# Mutating an antibody Fv against S100 calcium binding protein V2

The target was S100 calcium binding protein V2 from teleost fish: MAQFSELEKAINTLVSQFHSASADNGPTLKTEEFKGLLSSELPNLVTGIGSEQGLSEILRKMGVADGEGISFKHFWNLIQSLATTQHSILGGQKGSKCSCILL

The starting Fv was: VH: QVQLVQSGAEVKKPGASVKVSCKASGYSFTYSIIQWVRQAPGQGLEWMGEIDVIGNYPEYTENFKDRVTMTRDTSTSTVYMELSSLRSEDTAVYYCARWDLLSLEPGGFDVWGQGTLVTVSS VL: DIQMTQSPSSLSASVGDRVTITCGASENIDDFLNWYQQKPGKAPKLLIYGADNLADGVPSRFSGSGSGTDFTLTISSLQPEDFATYYCQNEFGSVWTFGQGTKVEIK

Co-folded model of the target and the binder:
Amino acid sequence: MAQFSELEKAINTLVSQFHSASADNGPTLKTEEFKGLLSSELPNLVTGIGSEQGLSEILRKMGVADGEGISFKHFWNLIQSLATTQHSILGGQKGSKCSCILL
Amino acid sequence: QVQLVQSGAEVKKPGASVKVSCKASGYSFTYSIIQWVRQAPGQGLEWMGEIDVIGNYPEYTENFKDRVTMTRDTSTSTVYMELSSLRSEDTAVYYCARWDLLSLEPGGFDVWGQGTLVTVSS
Amino acid sequence: DIQMTQSPSSLSASVGDRVTITCGASENIDDFLNWYQQKPGKAPKLLIYGADNLADGVPSRFSGSGSGTDFTLTISSLQPEDFATYYCQNEFGSVWTFGQGTKVEIK
């Protein structure tokens, strides 16, 4: 029996946290559910979501169209952007392709 | 080698159902999102929807949501697409494709199955 | 749904020609656009992702450009193996639509 590695456990956590944020157990999150997920699980890496402009900017960078729910593929785009930003910061390079404010 | 291998061609009558399989190998199947795309003869590509393999959450386009079911079997690394109430205009090649969560090059459908021809004839 | 309109629907060209194909989106999709090549009887092959990034193993004669609603695929010097149909695809929003295709034929 294979056990999950720490990295595989981290990916499983991302998936489960995303889907557990859905009140109706559907495939997408409503905007308020997504905002709640970010506030509770990513408060240090994703900021500015308290304003309507900030949240709208993040959603657009994830590939979420106006008025549509957030699918896991959109959430994954955010995770990739955060990872790219962390890589750039730790490598001594400035800038971020994500408009998110990192702490 | 990363590949998606689909089940063989099918001939069906109107009103029947078809279930196409897509077996993955050479990568971590669980950590992917499998896409379904069809192509009618002489026509372009039509995205039908996708299934998030980890969460087992399919999403379908409006055109197919009432007739399509996507499922997965993690023990065999296989995704299935079942299309019911077949019509002649459903005659097409059906492709599965990977949207890879673990790729260093995000975006696009980087690996495609060979396609499955489904012919619906009276 | 976001509509993707390719132009032209077909073109004839000679080996060595510079070929340009355009793709228009019905609304702003930022850079969430891919290009695929398809030869008869075969599955599509990813060429360009994120509007301008070359996929692994794709020759450098292929390039993509654009953002927002207007996108371009360019083949700088057409080769015999490039005669195929090319599709753009939107990856913005919940429905990922393809353009209708552009067939590049030998002149």

Binder residues carry H: or L: for the heavy or light chain, and target residues have no prefix. Numbering is sequential along each chain rather than by an antibody scheme. All structures and binding outcomes were computed, and none was measured.

In the starting model, the heavy chain lay against helical residues from Glu8 to His19 and from Phe72 to Gln80, plus the loop around Pro27. The light chain covered Arg60 and the stretch running on to Glu68. Both chains met at Lys73.

## 1. Glutamate in place of L:Asp30

L:Asp30, in CDR-L1, rested against Arg60 and formed a salt bridge with it. The predicted binding call for glutamate was essentially no change, so the starting design remained the baseline. The longer acid bridged to both Arg60 and Lys61. Elsewhere, the H:Leu104 backbone gained a hydrogen bond to Gln80 while the L:Ser94 backbone lost one to Lys73, so gains and losses may have cancelled.

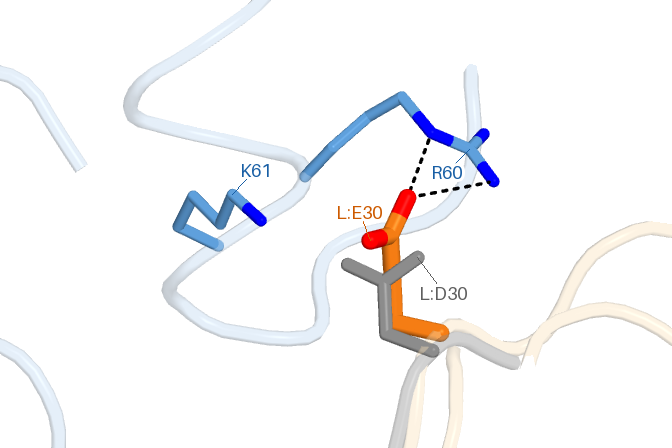
Glutamate (orange) in place of L:Asp30 (gray), with target residues Arg60 and Lys61 in blue. These views use one predicted model apiece and draw its polar contacts as dashes; the text counts only contacts that most of the models share.

## 2. Glutamine in place of H:Trp99

H:Trp99, in CDR-H3, packed against Lys73 and Trp76. With glutamine, predicted affinity moved downward. The variant could not be placed reliably on the target, but glutamine plausibly lacked the broad surface that the indole had offered those side chains.

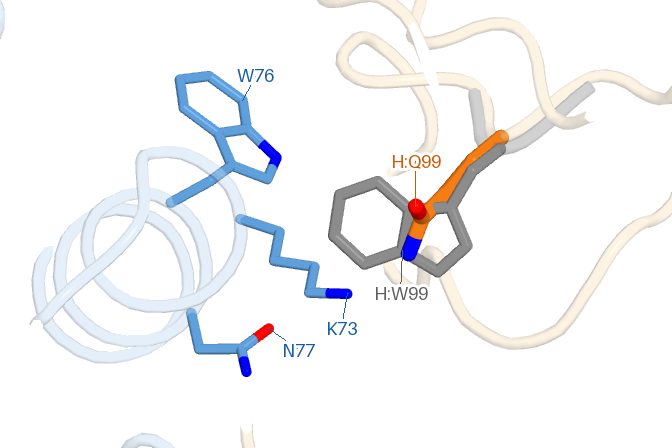
Glutamine in place of H:Trp99, with Lys73, Trp76 and Asn77.

## 3. Phenylalanine in place of H:Pro106

This mutation put an aromatic ring in CDR-H3, where proline had touched Gln80. Computed binding came out about the same. Phenylalanine also lay against Gln80, and its extra bulk found no new partner.

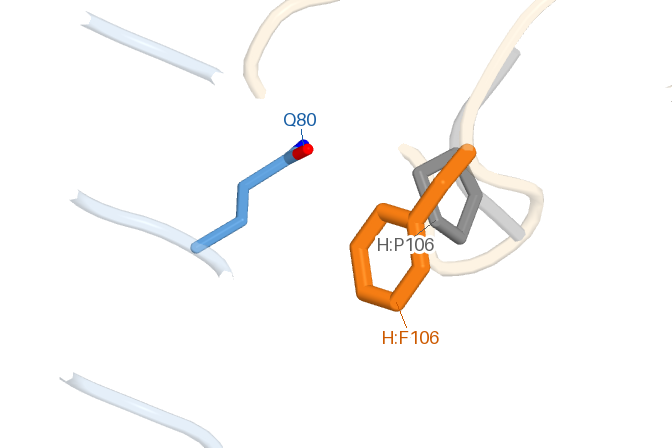
Phenylalanine in place of H:Pro106, with Gln80.

## 4. Histidine in place of L:Phe92

L:Phe92, in CDR-L3, lay across Arg60, Gly63, Val64 and Ala65. The predicted call for histidine was a large loss of binding. No trustworthy pose emerged. A smaller, more polar ring was probably a poor cover for the glycine backbone and the small nonpolar side chains next to it.

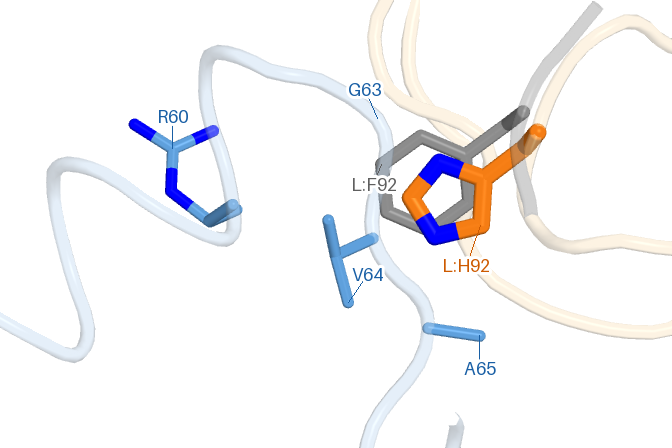
Histidine in place of L:Phe92, with Arg60, Gly63, Val64 and Ala65.

## 5. Asparagine in place of H:Tyr31

H:Tyr31, in CDR-H1, leaned on Glu8, Ile11 and Asn12. With asparagine, modelled affinity hardly moved. The new side chain only grazed Ile11, which suggested that the tyrosine's packing on this helix had contributed little.

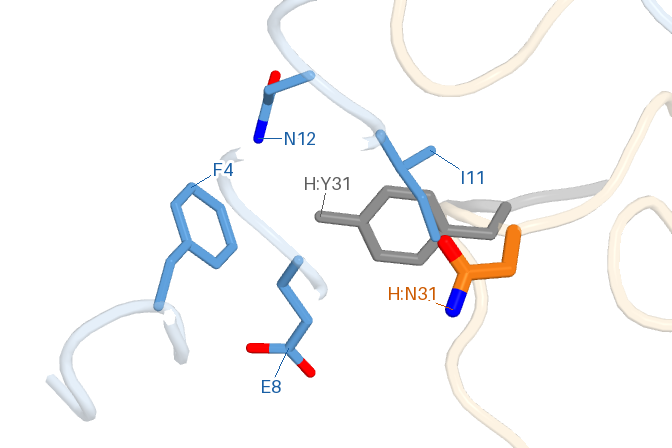
Asparagine in place of H:Tyr31, with Phe4, Glu8, Ile11 and Asn12.

## 6. Valine in place of L:Phe92

A small, branched hydrophobe replaced the ring that covered Arg60 and Gly63 through Ala65. The outcome was a steep decline in predicted binding, and the pose was too uncertain to read. Taken with histidine, this implied that neither aromaticity nor hydrophobicity alone was enough, and that the patch preferred a broad nonpolar face.

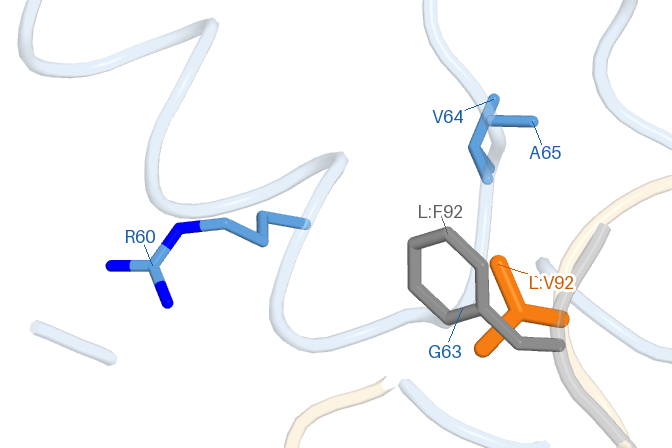
Valine in place of L:Phe92, with Arg60, Gly63, Val64 and Ala65.

## 7. Arginine in place of H:Asp52

H:Asp52, in CDR-H2, formed a hydrogen bond with His19. The computed binding call for arginine was a large loss. There was no dependable model of the new contacts. The likely trouble was a long, positive side chain where an acid had sat, close to the target's own positive Lys73.

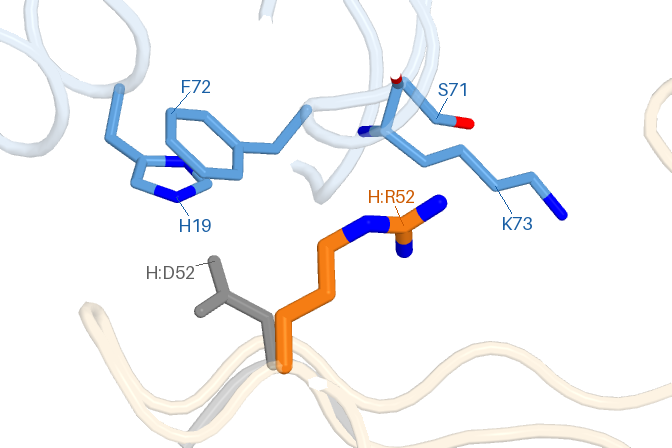
Arginine in place of H:Asp52, laid onto the baseline's pose, with His19, Ser71, Phe72 and Lys73.

## 8. Serine in place of L:Trp96

L:Trp96, in CDR-L3, packed against Lys73. With serine, predicted affinity moved upward, and this variant became the baseline.

Serine made no consistent contact with the target. H:Glu50 also stopped packing against Lys73, and H:Glu59 lost both its contact with Pro27 and its hydrogen bond to Ser71. These losses did not explain the gain. Removing a bulky ring may have let the two proteins settle together differently.

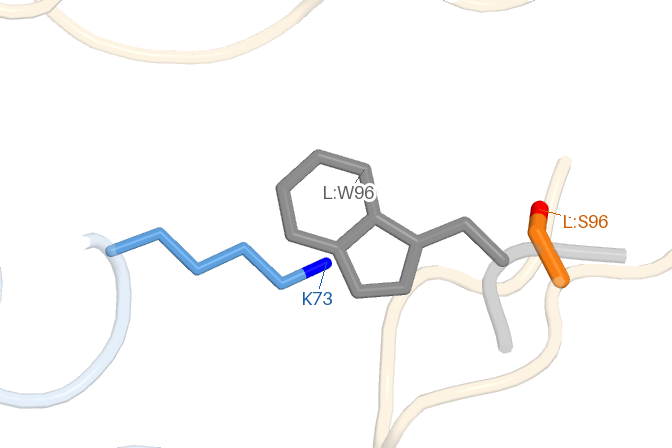
Serine in place of L:Trp96, with Lys73.

## 9. Glutamate in place of L:Asp30, alongside L:Ser96

The first mutation was repeated on the new baseline, where L:Asp30 kept its salt bridge to Arg60 but no longer packed against it. The outcome was an improvement in predicted binding, and glutamate was carried forward.

L:Glu30 packed against Arg60 and formed salt bridges with both Arg60 and Lys61. Its extra methylene probably supplied reach that aspartate now lacked. A mutation that had been neutral in one background thus helped in another.

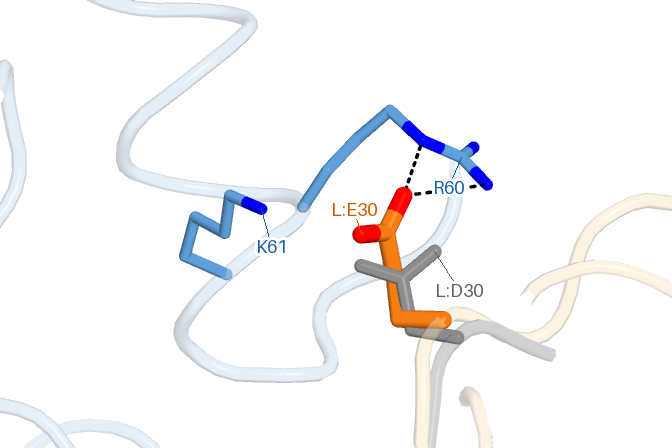
Glutamate in place of L:Asp30, with Arg60 and Lys61.

## 10. Tyrosine in place of L:Ser94

L:Ser94, in CDR-L3, hydrogen-bonded to Glu68 through both its backbone and its hydroxyl. The predicted binding call for tyrosine was a loss.

Tyrosine kept the backbone bond, added one to the Gly69 backbone, and touched Thr28, Glu68, Gly69, Ser71 and His74. The side-chain bond to Glu68 was gone, however. The wider contact apparently did not repay the loss of a small donor well placed for that carboxylate.

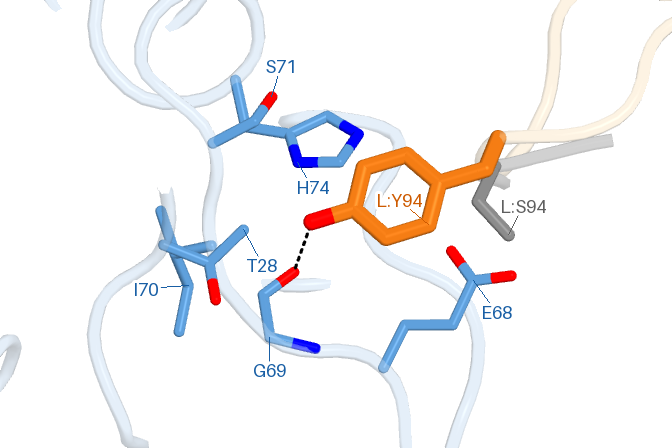
Tyrosine in place of L:Ser94, with Thr28, Glu68, Gly69, Ser71 and His74.

## 11. Glutamate in place of H:Asp52

In the current baseline, H:Asp52 only brushed Phe72. With glutamate, computed affinity rose, and the mutation joined the baseline.

H:Glu52 hydrogen-bonded to Ser71 and to the backbone of Phe72 and Lys73, and it packed against Lys73. H:Tyr57 also gained contact with Ser71. Phe72 and Lys73 begin a helix, where exposed backbone NH groups suit a carboxylate, so the longer acid probably reached far enough to cap it.

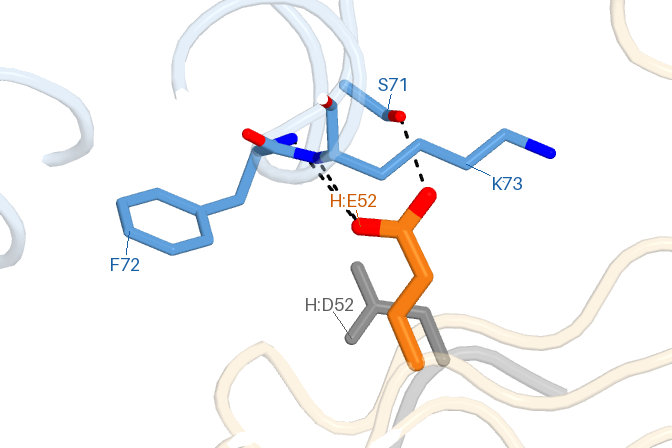
Glutamate in place of H:Asp52, with Ser71, Phe72 and Lys73.

## 12. Histidine in place of H:Glu52

Histidine replaced the glutamate that bonded to Ser71 and the backbone of Phe72 and Lys73. The outcome for modelled binding was a decline. Only the packing against Lys73 survived, and H:Tyr57 lost touch with Ser71. An imidazole presumably could not accept hydrogen bonds in the arrangement that the carboxylate had.

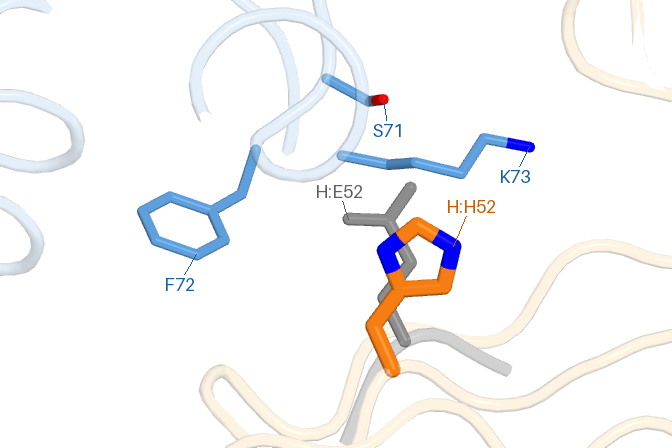
Histidine in place of H:Glu52, with Ser71, Phe72 and Lys73.

## 13. Isoleucine in place of H:Glu52

The same glutamate, bonded along Ser71 to Lys73, gave way to a nonpolar side chain. The predicted binding call was a loss. Isoleucine packed against Phe72 and Lys73 but made no hydrogen bonds. H:Tyr57 also lost contact with Thr28 and Ser71, and H:Leu101 with Phe72. Packing seemed a poor substitute for satisfying the polar end of the helix.

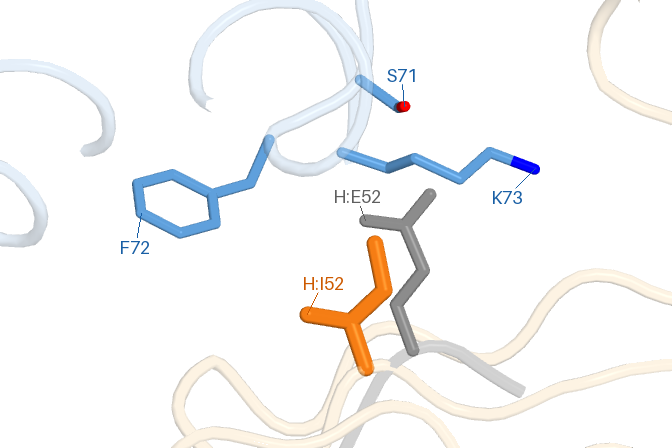
Isoleucine in place of H:Glu52, with Ser71, Phe72 and Lys73.

## 14. Asparagine in place of H:Pro106

By now H:Pro106 made only glancing contact with Gln80. With asparagine, predicted affinity stayed about level, and proline was kept. Asparagine found no stable partner on the target. As with phenylalanine earlier, the position appeared too peripheral to matter much.

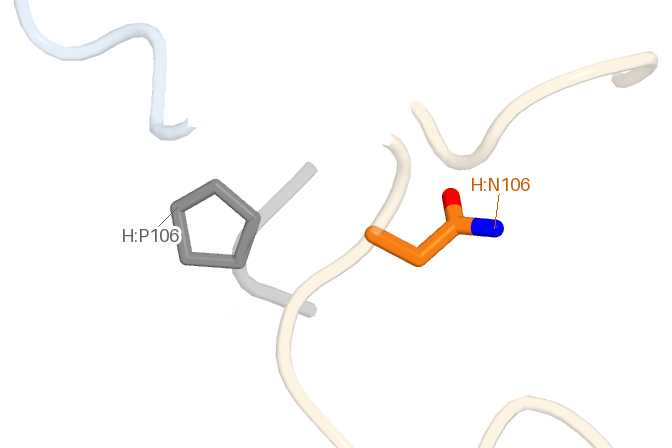
Asparagine in place of H:Pro106, with the old binder laid onto the new pose and no target residue close enough to draw.

## 15. Arginine in place of H:Tyr57

A flexible, charged side chain replaced the CDR-H2 ring that lay against Pro27, Thr28 and Ser71. The result was a decline in computed binding. Arginine kept only the Pro27 contact, and H:Glu52 lost its bonds to the Phe72 and Lys73 backbone along with its packing on Lys73. The tyrosine may have braced that glutamate, or the arginine may have drawn it away.

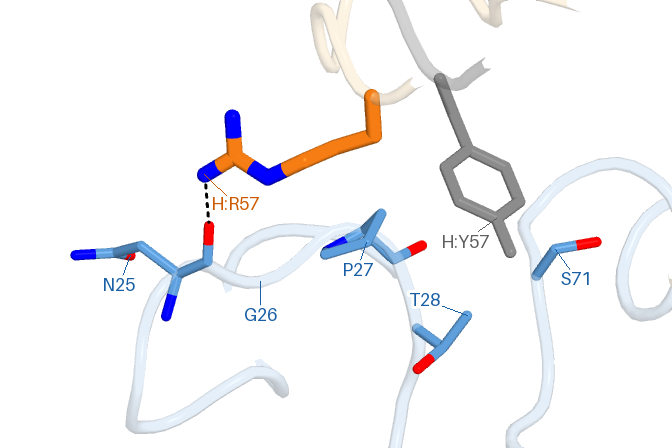
Arginine in place of H:Tyr57, with Asn25, Gly26, Pro27, Thr28 and Ser71.

## 16. Aspartate in place of L:Phe32

L:Phe32, in CDR-L1, covered Lys61, Met62 and Gly63. The predicted binding call for aspartate was a large loss. The short acid scarcely reached Gly63 and formed no salt bridge, despite the basic residues nearby. This spot probably needed nonpolar surface more than another charge.

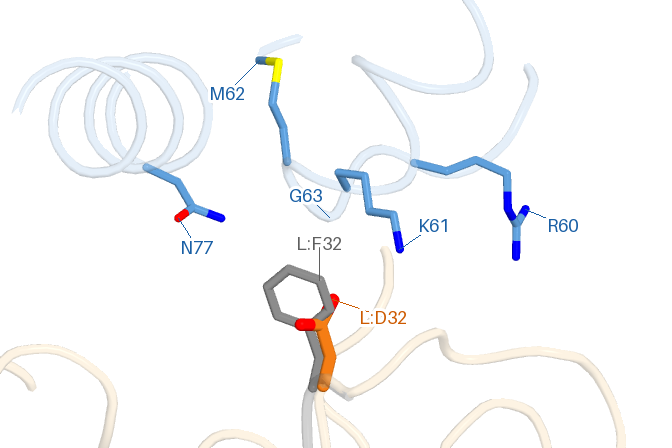
Aspartate in place of L:Phe32, with Arg60, Lys61, Met62, Gly63 and Asn77.

## The final design

The best design overall was variant 11: VH: QVQLVQSGAEVKKPGASVKVSCKASGYSFTYSIIQWVRQAPGQGLEWMGEIEVIGNYPEYTENFKDRVTMTRDTSTSTVYMELSSLRSEDTAVYYCARWDLLSLEPGGFDVWGQGTLVTVSS VL: DIQMTQSPSSLSASVGDRVTITCGASENIEDFLNWYQQKPGKAPKLLIYGADNLADGVPSRFSGSGSGTDFTLTISSLQPEDFATYYCQNEFGSVSTFGQGTKVEIK

It carried serine in place of L:Trp96, glutamate in place of L:Asp30 and glutamate in place of H:Asp52. Its predicted binding was far better than that of the starting Fv, although confidence in the modelled interface was only moderate.

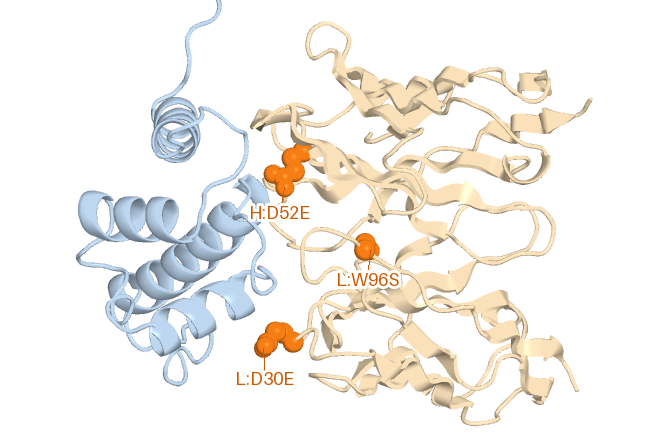
The final complex, with the target in pale blue, the binder in pale orange and the mutated side chains as orange spheres.

## What this target wants from a binder

On the heavy chain, the predictions favored glutamate at H:52, long enough to reach Ser71 and the backbone of Phe72 and Lys73, with H:Tyr57 packed nearby. H:Glu50 paired with Lys73, and H:Leu101 lay against Phe72 and Trp76, though neither was mutated. Tryptophan was preferred to glutamine at H:99 in the starting design, but it was not among the final contacts.

On the light chain, they favored phenylalanines at L:32 and L:92 over the stretch from Arg60 to Ala65, and a small hydrogen-bond donor at L:94 for Glu68. Serine did better than tryptophan at L:96. With that serine present, glutamate was the better acid at L:30, where it engaged both Arg60 and Lys61.

The predictions argued most strongly against replacing either phenylalanine with something smaller or more polar, and against arginine at H:52. They also disfavored histidine or isoleucine at H:52, arginine at H:57 and tyrosine at L:94, despite that tyrosine's added contacts. The mutations tried at H:31 and H:106 made little difference.